# Mutating an antibody Fv against magnetosome protein MamB

The starting design was an antibody Fv, modelled lying across a helix and the neighbouring strands of magnetosome protein MamB from Magnetospira sp. Every structure and binding outcome here was computed, and none was measured. Residues are numbered sequentially along each chain, without an antibody numbering scheme.

Target sequence: MGSSHHHHHHSSGLVPRGSHMNDVLVDAYNIAKDSQHVHGVHYIRGRNVGEDVHLDINIYVDADLKVFESDLVADAIRRKIEAEVDHVRDVHVGVTPVRIAA

Starting design: VH: EVQLQQSGPGLVKPSQTLSLTCAISGDSVSSRGSFWNWIRQSPSRGLEWLGRTYYSSSWRNDYAVSVKSRITINPDTSKNQFSLQLNSVTPEDTAVYYCARPRDNDGNIWNPNTLGVWGQGTMVTVSS VL: QAVVTQPASVSGSPGQSITISCTGTSSDIGGDVYISWYQQHPGKAPKLIIYENSKRPSGISYRFSGSKSGNTASLTISGLQAEDEANYYCSSYFDDDSFGGGTKVTVL

This is the structural model for those sequences.
Amino acid sequence: MGSSHHHHHHSSGLVPRGSHMNDVLVDAYNIAKDSQHVHGVHYIRGRNVGEDVHLDINIYVDADLKVFESDLVADAIRRKIEAEVDHVRDVHVGVTPVRIAA
Amino acid sequence: EVQLQQSGPGLVKPSQTLSLTCAISGDSVSSRGSFWNWIRQSPSRGLEWLGRTYYSSSWRNDYAVSVKSRITINPDTSKNQFSLQLNSVTPEDTAVYYCARPRDNDGNIWNPNTLGVWGQGTMVTVSS
Amino acid sequence: QAVVTQPASVSGSPGQSITISCTGTSSDIGGDVYISWYQQHPGKAPKLIIYENSKRPSGISYRFSGSKSGNTASLTISGLQAEDEANYYCSSYFDDDSFGGGTKVTVL
């Protein structure tokens, strides 16, 4: 779960409102979208494991960013989420390069 | 089931403030994971996202650059609604205004920008 | 910021398949950028019919399908029916620039 996985419609259950899941998703979104070099949040995937959420977040970055720069961006976001978001565990931050117009 | 019901005047004079309200049923305006958006539509500009409000540790706003200097979107937790105020309107602000919320997530995936629930729309004409 | 373009109109006869394109302009949508499609009948609010390039919300006919190849996303309506006559909008959602100009579908 932490390094990679693919997603299918396993169960059709909706995440209940007011759960730890929703708080984790919104707080992680806010951290990621406000971070340097991030041009948007592609998706956020959460899974309940007990009272914790395992989080997989993917961000858009400029395609011209060098690989090591994108790794630094992803790592900075992961560390901030782990430090600031309660009930989160196993945070993975992936990047999707996109070509950005001037 | 989540439903959005809009209200507000359909005629506004130039230079005045456009004010609209979106009442929420089946969800709470303070619900985490829900983003409360305003979009407008005119023949000349098509669909245009204006902004949103949501709660993340505090109330937050995102506003489109084109209207950022004139727009305010506020929640009202006691009435379970959110509002749009657009200052200093001109006839170019004539449009149908919609409120909208993201669709509920698919199990494990959440995307706040895919608008699955829409209000009925309010035609606002800016004219003398 | 991503800006997409759509043809102004597409027409077809009942029972045919039609395809509406959504093409990146000043920005490339060919990566893993998600595209949504909305249907809007006259006087009604837009309705989401495709999200994440190809997924259908509950209640949306299987006749609607979405795909993306390179810098172009496509909405295909198979078995065209009179009720499909509407405007269709694509959207890429990063930054403020979210909606294409719309395509009017006419059923002949």

The heavy chain covered the helix. Heavy F35 lay against target V26 and Y29, heavy Y54 hydrogen-bonded to target N30 and K33, and heavy R32 and D62 formed salt bridges with target D23 and K33, respectively. Heavy W110, in CDR-H3, rested among target L25, V26, Y29 and I44, pairing its backbone with that of I44. The light chain met the strands around target H42 and Y60.

## 1. Light D95->E

My guess from the prediction is that light D95->E left binding unchanged. The aspartate in CDR-L3 had only grazed target H39, whereas the longer glutamate lay against it and formed a hydrogen bond. This added contact brought no evident benefit, and the starting design remained the running best.

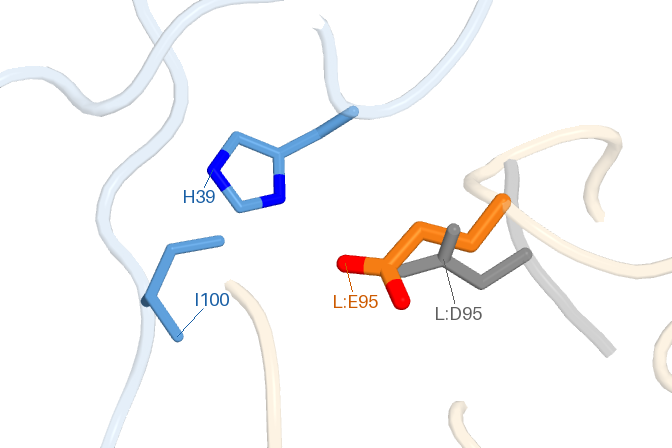
Light D95->E near target H39 and I100, with the old side chain gray, the new one orange and target residues blue. In every panel, a dashed line is a polar contact in that particular model; the discussion ignores those that don't recur across predictions.

## 2. Light V33->L

Predicted binding strength for the light V33->L variant seemed level with the running best. Valine in CDR-L1 had rested on target Y60, which leucine only brushed. A backbone hydrogen bond to Y60 passed from light Y34 to light Y93, perhaps compensating. The mutation was not kept.

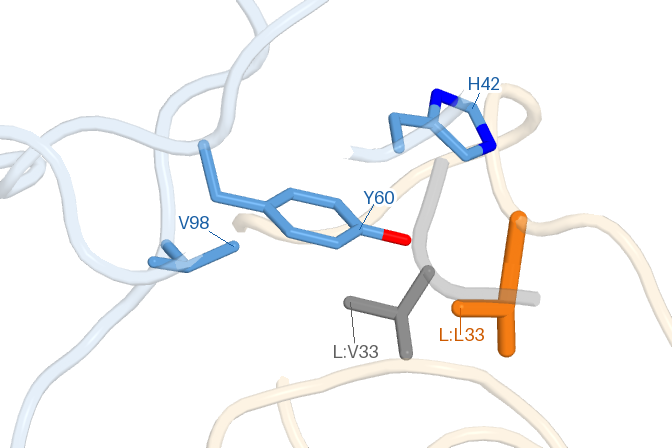
Light V33->L near target H42, Y60 and V98.

## 3. Light D32->Y

Light D32->Y was flagged as probably indistinguishable from the running best in predicted binding. Aspartate had contacted target H42 and T96, while tyrosine spread over T96, Y60 and V98, moving its backbone hydrogen bond from H42 to Y60. One set of contacts apparently replaced another, and D32 stayed.

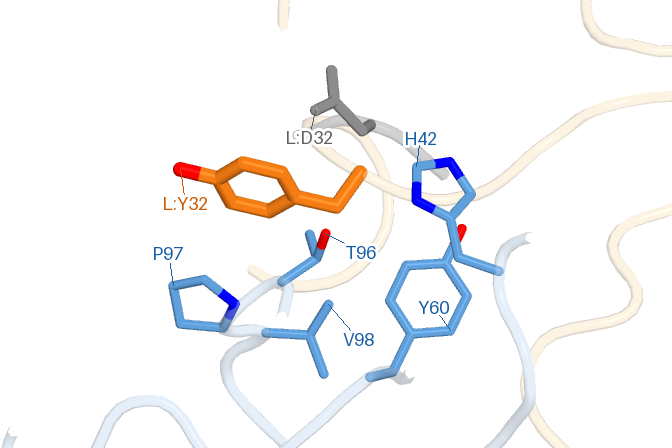
Light D32->Y near target H42, Y60, T96, P97 and V98.

## 4. Heavy N105->R

Computed affinity following heavy N105->R turned out unchanged. The asparagine in CDR-H3 had skimmed target V15 and L25, and arginine instead hydrogen-bonded to target N22. A polar bond at the start of the helix seemed to offer little, and the mutation was dropped.

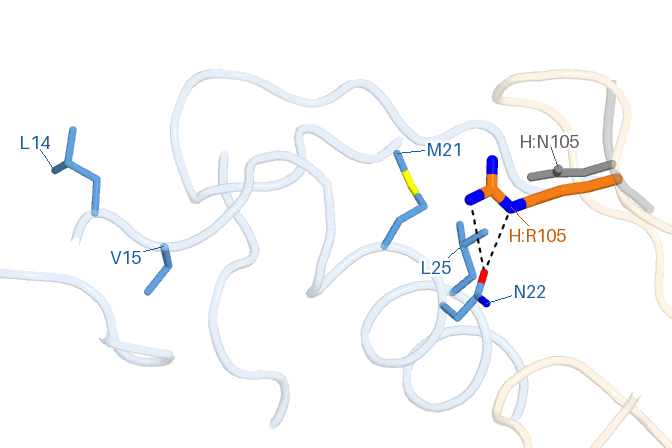
Heavy N105->R near target L14, V15, M21, N22 and L25.

## 5. Light V33->I

My reading of the model is that light V33->I left binding as it was. Isoleucine, branched like valine, preserved the contact with target Y60, although the Fv settled differently and light Y34 lost its backbone bond to Y60. Neither larger aliphatic residue displaced valine.

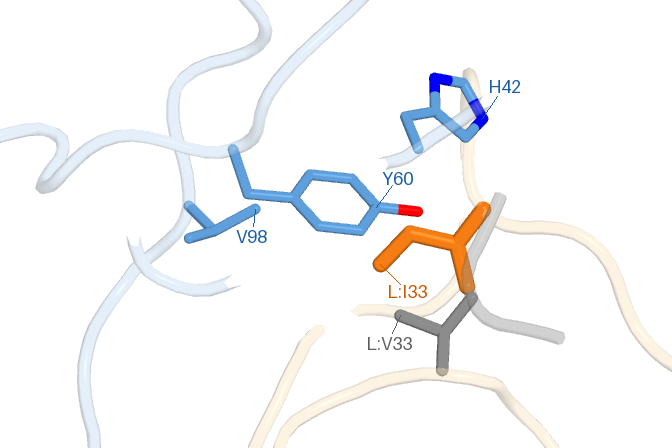
Light V33->I near target H42, Y60 and V98.

## 6. Heavy N105->F

Predicted binding strength for the heavy N105->F variant seemed higher than for the running best. Where asparagine had made glancing contact, phenylalanine lay against target M21 and L25. Heavy I109 also reached target Y43, and heavy R32 and R60 gained salt bridges to target D27 and D34. Covering nonpolar side chains with a ring plausibly supplied what arginine had not. This variant became the running best.

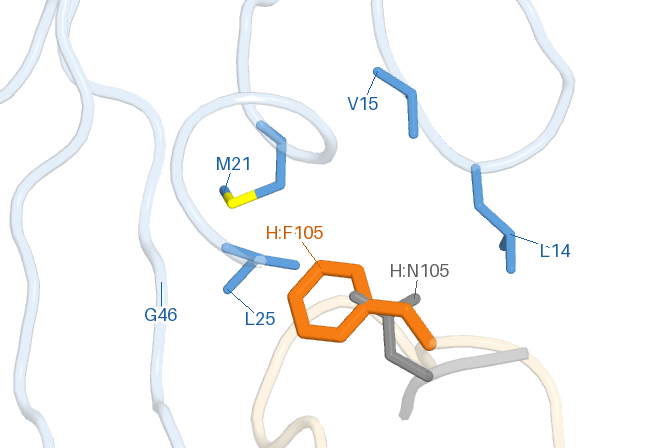
Heavy N105->F near target L14, V15, M21, L25 and G46.

## 7. Light Y93->I

Light Y93->I registered as probably no different from the running best in modelled binding. The CDR-L3 tyrosine had leaned on target H42 and made a backbone hydrogen bond to target Y60; isoleucine kept only a faint touch on Y60. Those contacts appeared dispensable, though Y93 was retained.

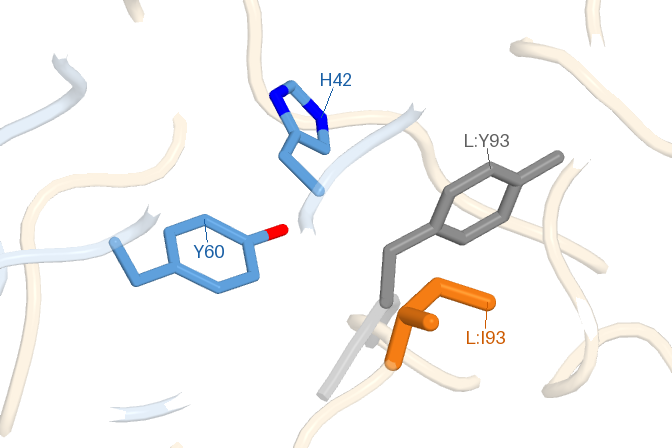
Light Y93->I near target H42 and Y60.

## 8. Heavy Y54->K

Computed affinity following heavy Y54->K turned out lower. The CDR-H2 tyrosine had covered target V26 and Y29 while hydrogen-bonding to target N30. Lysine kept the N30 bond but lost the other contacts, and heavy R52 no longer bonded to Y29. The ring's coverage of the helix therefore seemed to matter, and tyrosine stayed.

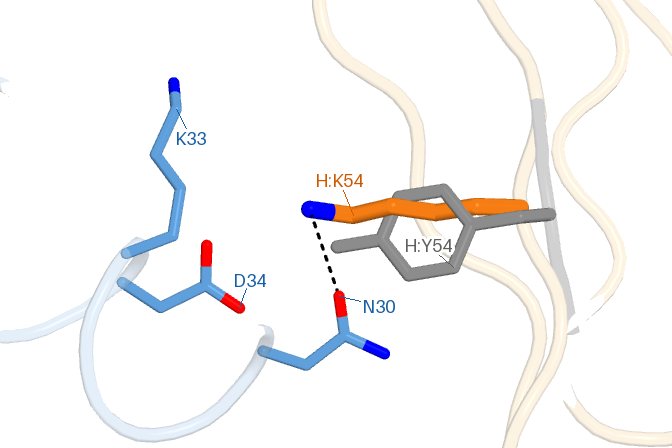
Heavy Y54->K near target N30, K33 and D34, with the old binder laid onto the new pose.

## 9. Light D95->T

I take the prediction to mean that light D95->T left binding unchanged. In the running best, aspartate sat loosely beside target Y29, K33, G40 and V41, and threonine made no lasting contact. Removing the charge was not enough to help, and the mutation was set aside.

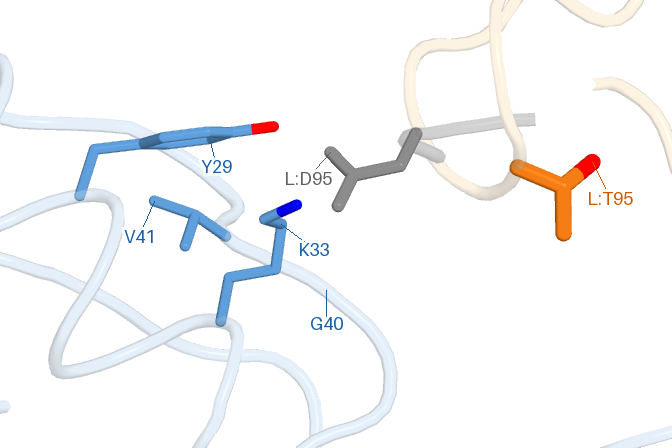
Light D95->T near target Y29, K33, G40 and V41.

## 10. Heavy R32->N and Y54->L

Predicted binding strength for the variant with heavy R32->N and Y54->L seemed lower than for the running best. In CDR-H1, arginine's salt bridges to target D23 and D27 gave way to a neutral hydrogen bond with D23. Leucine lost tyrosine's contact with target Y29 and its bond to N30, and scarcely reached V26. Either mutation could have been responsible, and neither was kept.

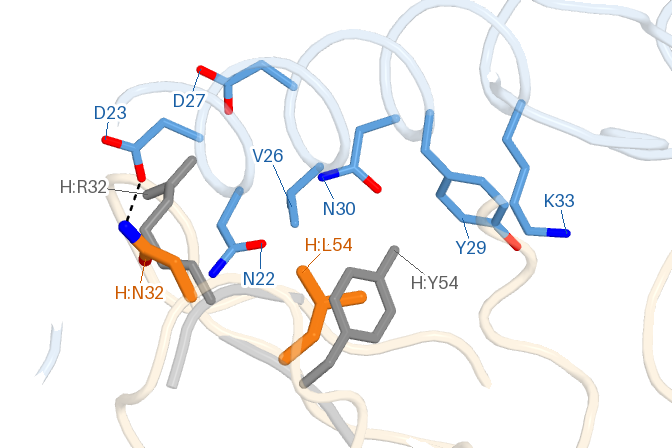
Heavy R32->N and Y54->L near target N22, D23, V26, D27, Y29, N30 and K33.

## 11. Heavy F105->H and light S26->Q

Heavy F105->H with light S26->Q was flagged as probably looser than the running best in the model. The more polar histidine left target M21 and L25 for V15, while glutamine lost serine's marginal contact with target R99 and A101. Lost nonpolar contact seemed the likelier cause, but the mutations were not separated. Both were discarded.

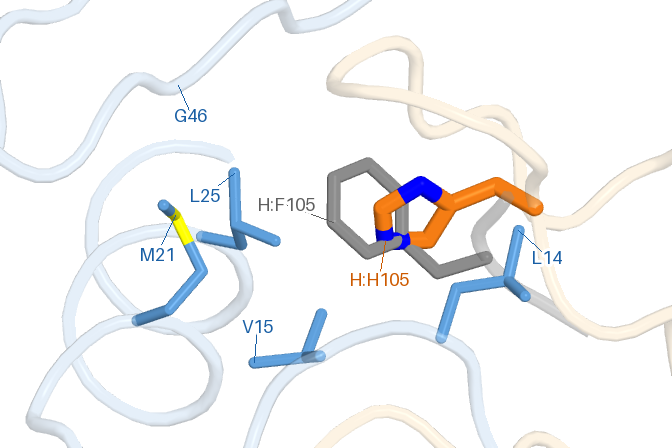
Heavy F105->H near target L14, V15, M21, L25 and G46.

## 12. Heavy N111->I

Expected affinity following heavy N111->I turned out about the same. The CDR-H3 asparagine had hydrogen-bonded to the backbone of target H42, which an isoleucine side chain cannot do. The Fv repositioned, leaving isoleucine just within reach of target H42 and Y43. The bond appeared inessential, but N111 remained.

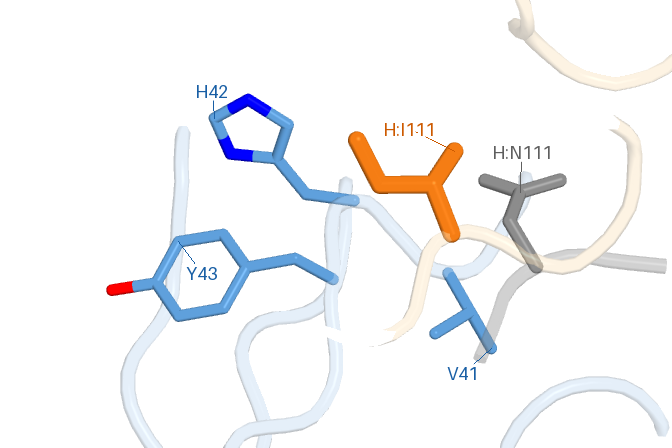
Heavy N111->I near target V41, H42 and Y43.

## 13. Light D95->H

My guess from the model is that light D95->H strengthened binding. Histidine gave up aspartate's loose contacts without forming lasting ones. Elsewhere, heavy R32 regained target N22 and heavy R60 lost its salt bridge to target D34. The contacts did not explain the gain, nor did charge removal alone, since threonine had made no difference. This variant became the running best.

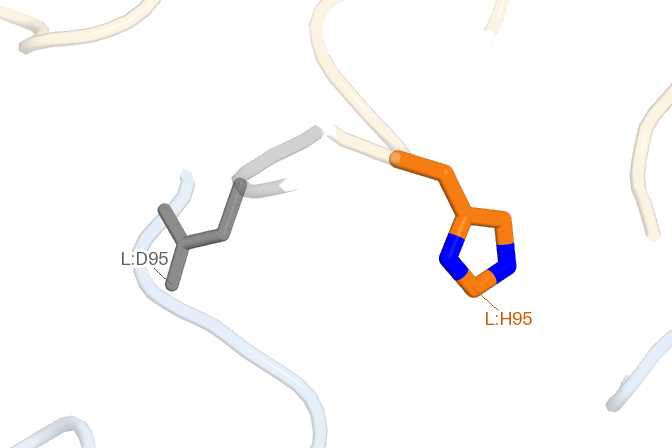
Light D95->H, with the old binder laid onto the new pose and no target residue close enough to draw.

## 14. Heavy F105->D

Predicted binding strength for the heavy F105->D variant seemed below that of the running best. Phenylalanine had covered target M21, L25 and G46, whereas aspartate held none of them, and heavy I109 lost target Y43. This single mutation supported the inference that the patch favored a large nonpolar side chain. F105 stayed.

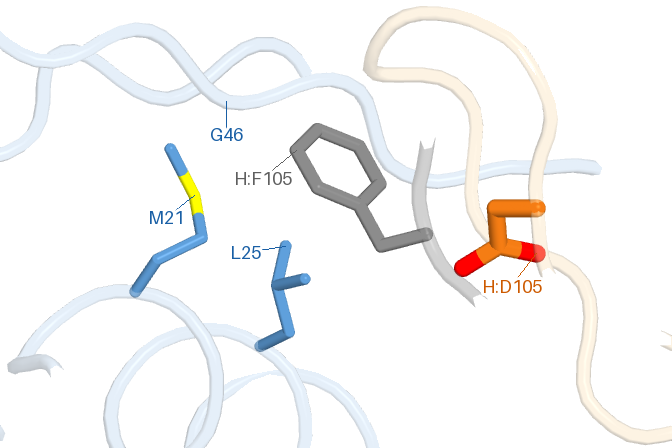
Heavy F105->D near target M21, L25 and G46.

## 15. Heavy F35->L

Heavy F35->L was marked as probably equivalent to the running best in predicted binding. The CDR-H1 phenylalanine had spanned target V26 and Y29. Leucine kept Y29 while heavy W110 took up V26, which may explain why the smaller residue sufficed. It was not carried forward.

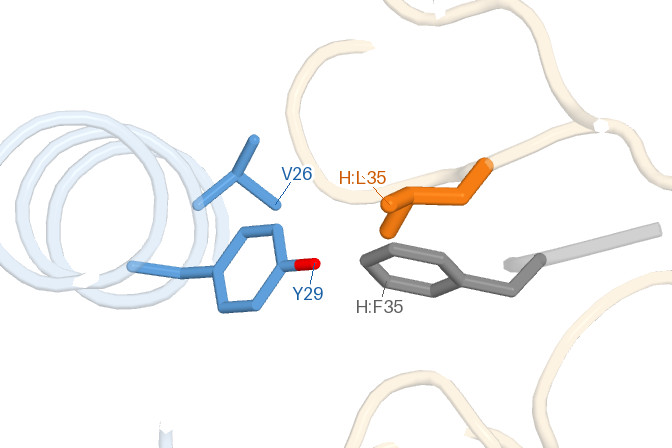
Heavy F35->L near target V26 and Y29.

## 16. Heavy F35->I and Y55->G

Computed affinity following heavy F35->I and Y55->G turned out far lower. Isoleucine kept target V26 but lost Y29, and glycine removed tyrosine's slight contact with V26. Heavy Y54 also lost target Y29, and heavy S56 its hydrogen bond to target D27. Uncovering Y29 or loosening CDR-H2 with glycine could each have contributed, and neither mutation was retained.

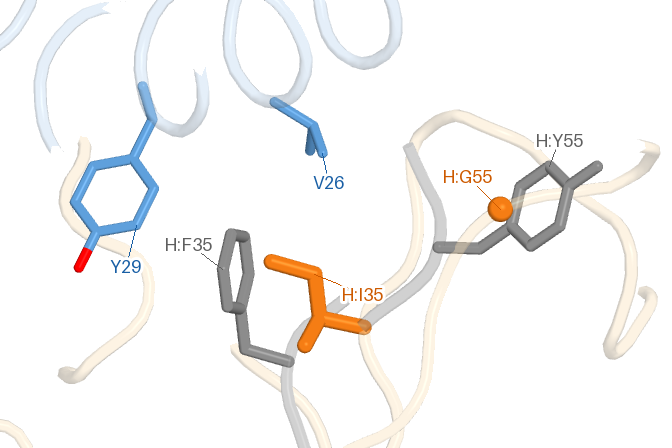
Heavy F35->I and Y55->G near target V26 and Y29.

## 17. Heavy D27->Y

My reading of the prediction is that heavy D27->Y left binding unchanged. The CDR-H1 aspartate had no persistent target contact, and tyrosine merely brushed target N22. As the Fv moved, heavy S56 switched its hydrogen bond from target D27 to N30. The rearrangement brought no net gain and was not adopted.

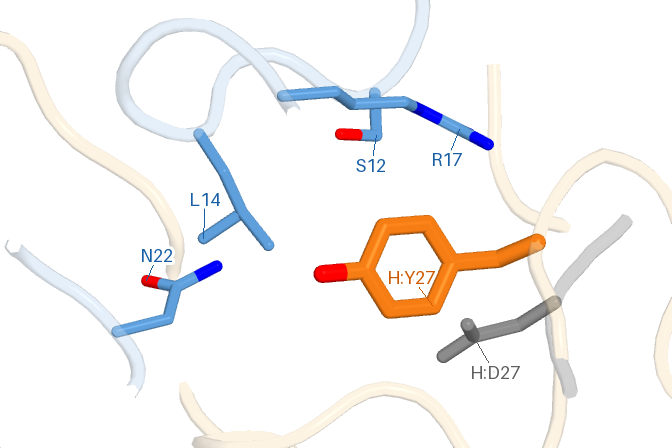
Heavy D27->Y near target S12, L14, R17 and N22.

## 18. Heavy D27->R and N61->W

Predicted binding strength for the variant with heavy D27->R and N61->W seemed higher than for the running best. Arginine, like aspartate, made no lasting contact. In CDR-H2, asparagine had grazed target K33, and tryptophan now formed a backbone hydrogen bond with it. That bond, or a more positive charge facing the helix's aspartates, might have helped, but neither mutation was tested alone. Both were kept.

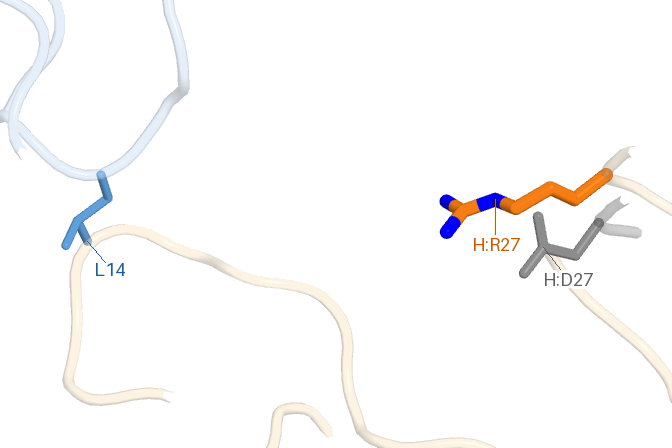
Heavy D27->R near target L14.

## The best design and what MamB favored

The best design carried heavy D27->R, N61->W and N105->F with light D95->H. It was predicted to bind far better than the starting design, through a confidently modelled interface.

Final design: VH: EVQLQQSGPGLVKPSQTLSLTCAISGRSVSSRGSFWNWIRQSPSRGLEWLGRTYYSSSWRWDYAVSVKSRITINPDTSKNQFSLQLNSVTPEDTAVYYCARPRDFDGNIWNPNTLGVWGQGTMVTVSS VL: QAVVTQPASVSGSPGQSITISCTGTSSDIGGDVYISWYQQHPGKAPKLIIYENSKRPSGISYRFSGSKSGNTASLTISGLQAEDEANYYCSSYFHDDSFGGGTKVTVL

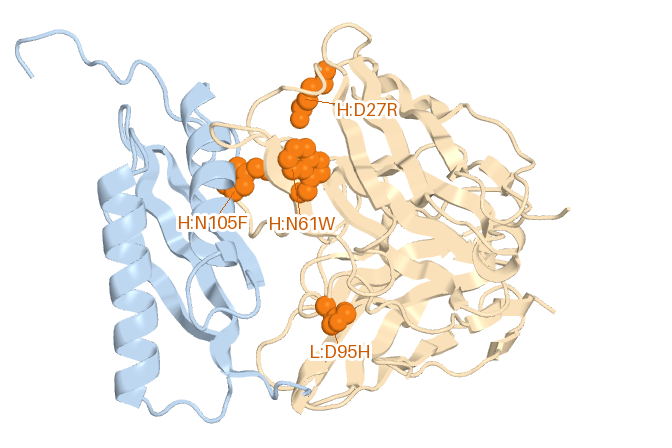
The whole final complex, with the target pale blue, the binder pale orange and side chains that differ from the start as orange spheres.

The predictions favored nonpolar coverage of the target helix. Heavy 105 was best served by phenylalanine against target M21 and L25, and heavy 54 by tyrosine, which combined contact with target V26 and Y29 with hydrogen bonds to N30 and K33. Heavy 35 accepted phenylalanine or leucine, both of which reached target Y29. Heavy W110 lay against target L25 and I44, although it was never varied.

Complementary charges flanked this core, with heavy R32 at target D23 and heavy D62 at target K33, but neither was tested in isolation. Light-chain positions facing target H42 and Y60 tolerated the substitutions tried. Histidine at light 95 and the pairing of heavy R27 with W61 were favored for reasons that remained uncertain.

The predictions argued against polar or charged replacements for heavy F105, against giving up the ring of heavy Y54, and most strongly against combining heavy F35->I with Y55->G.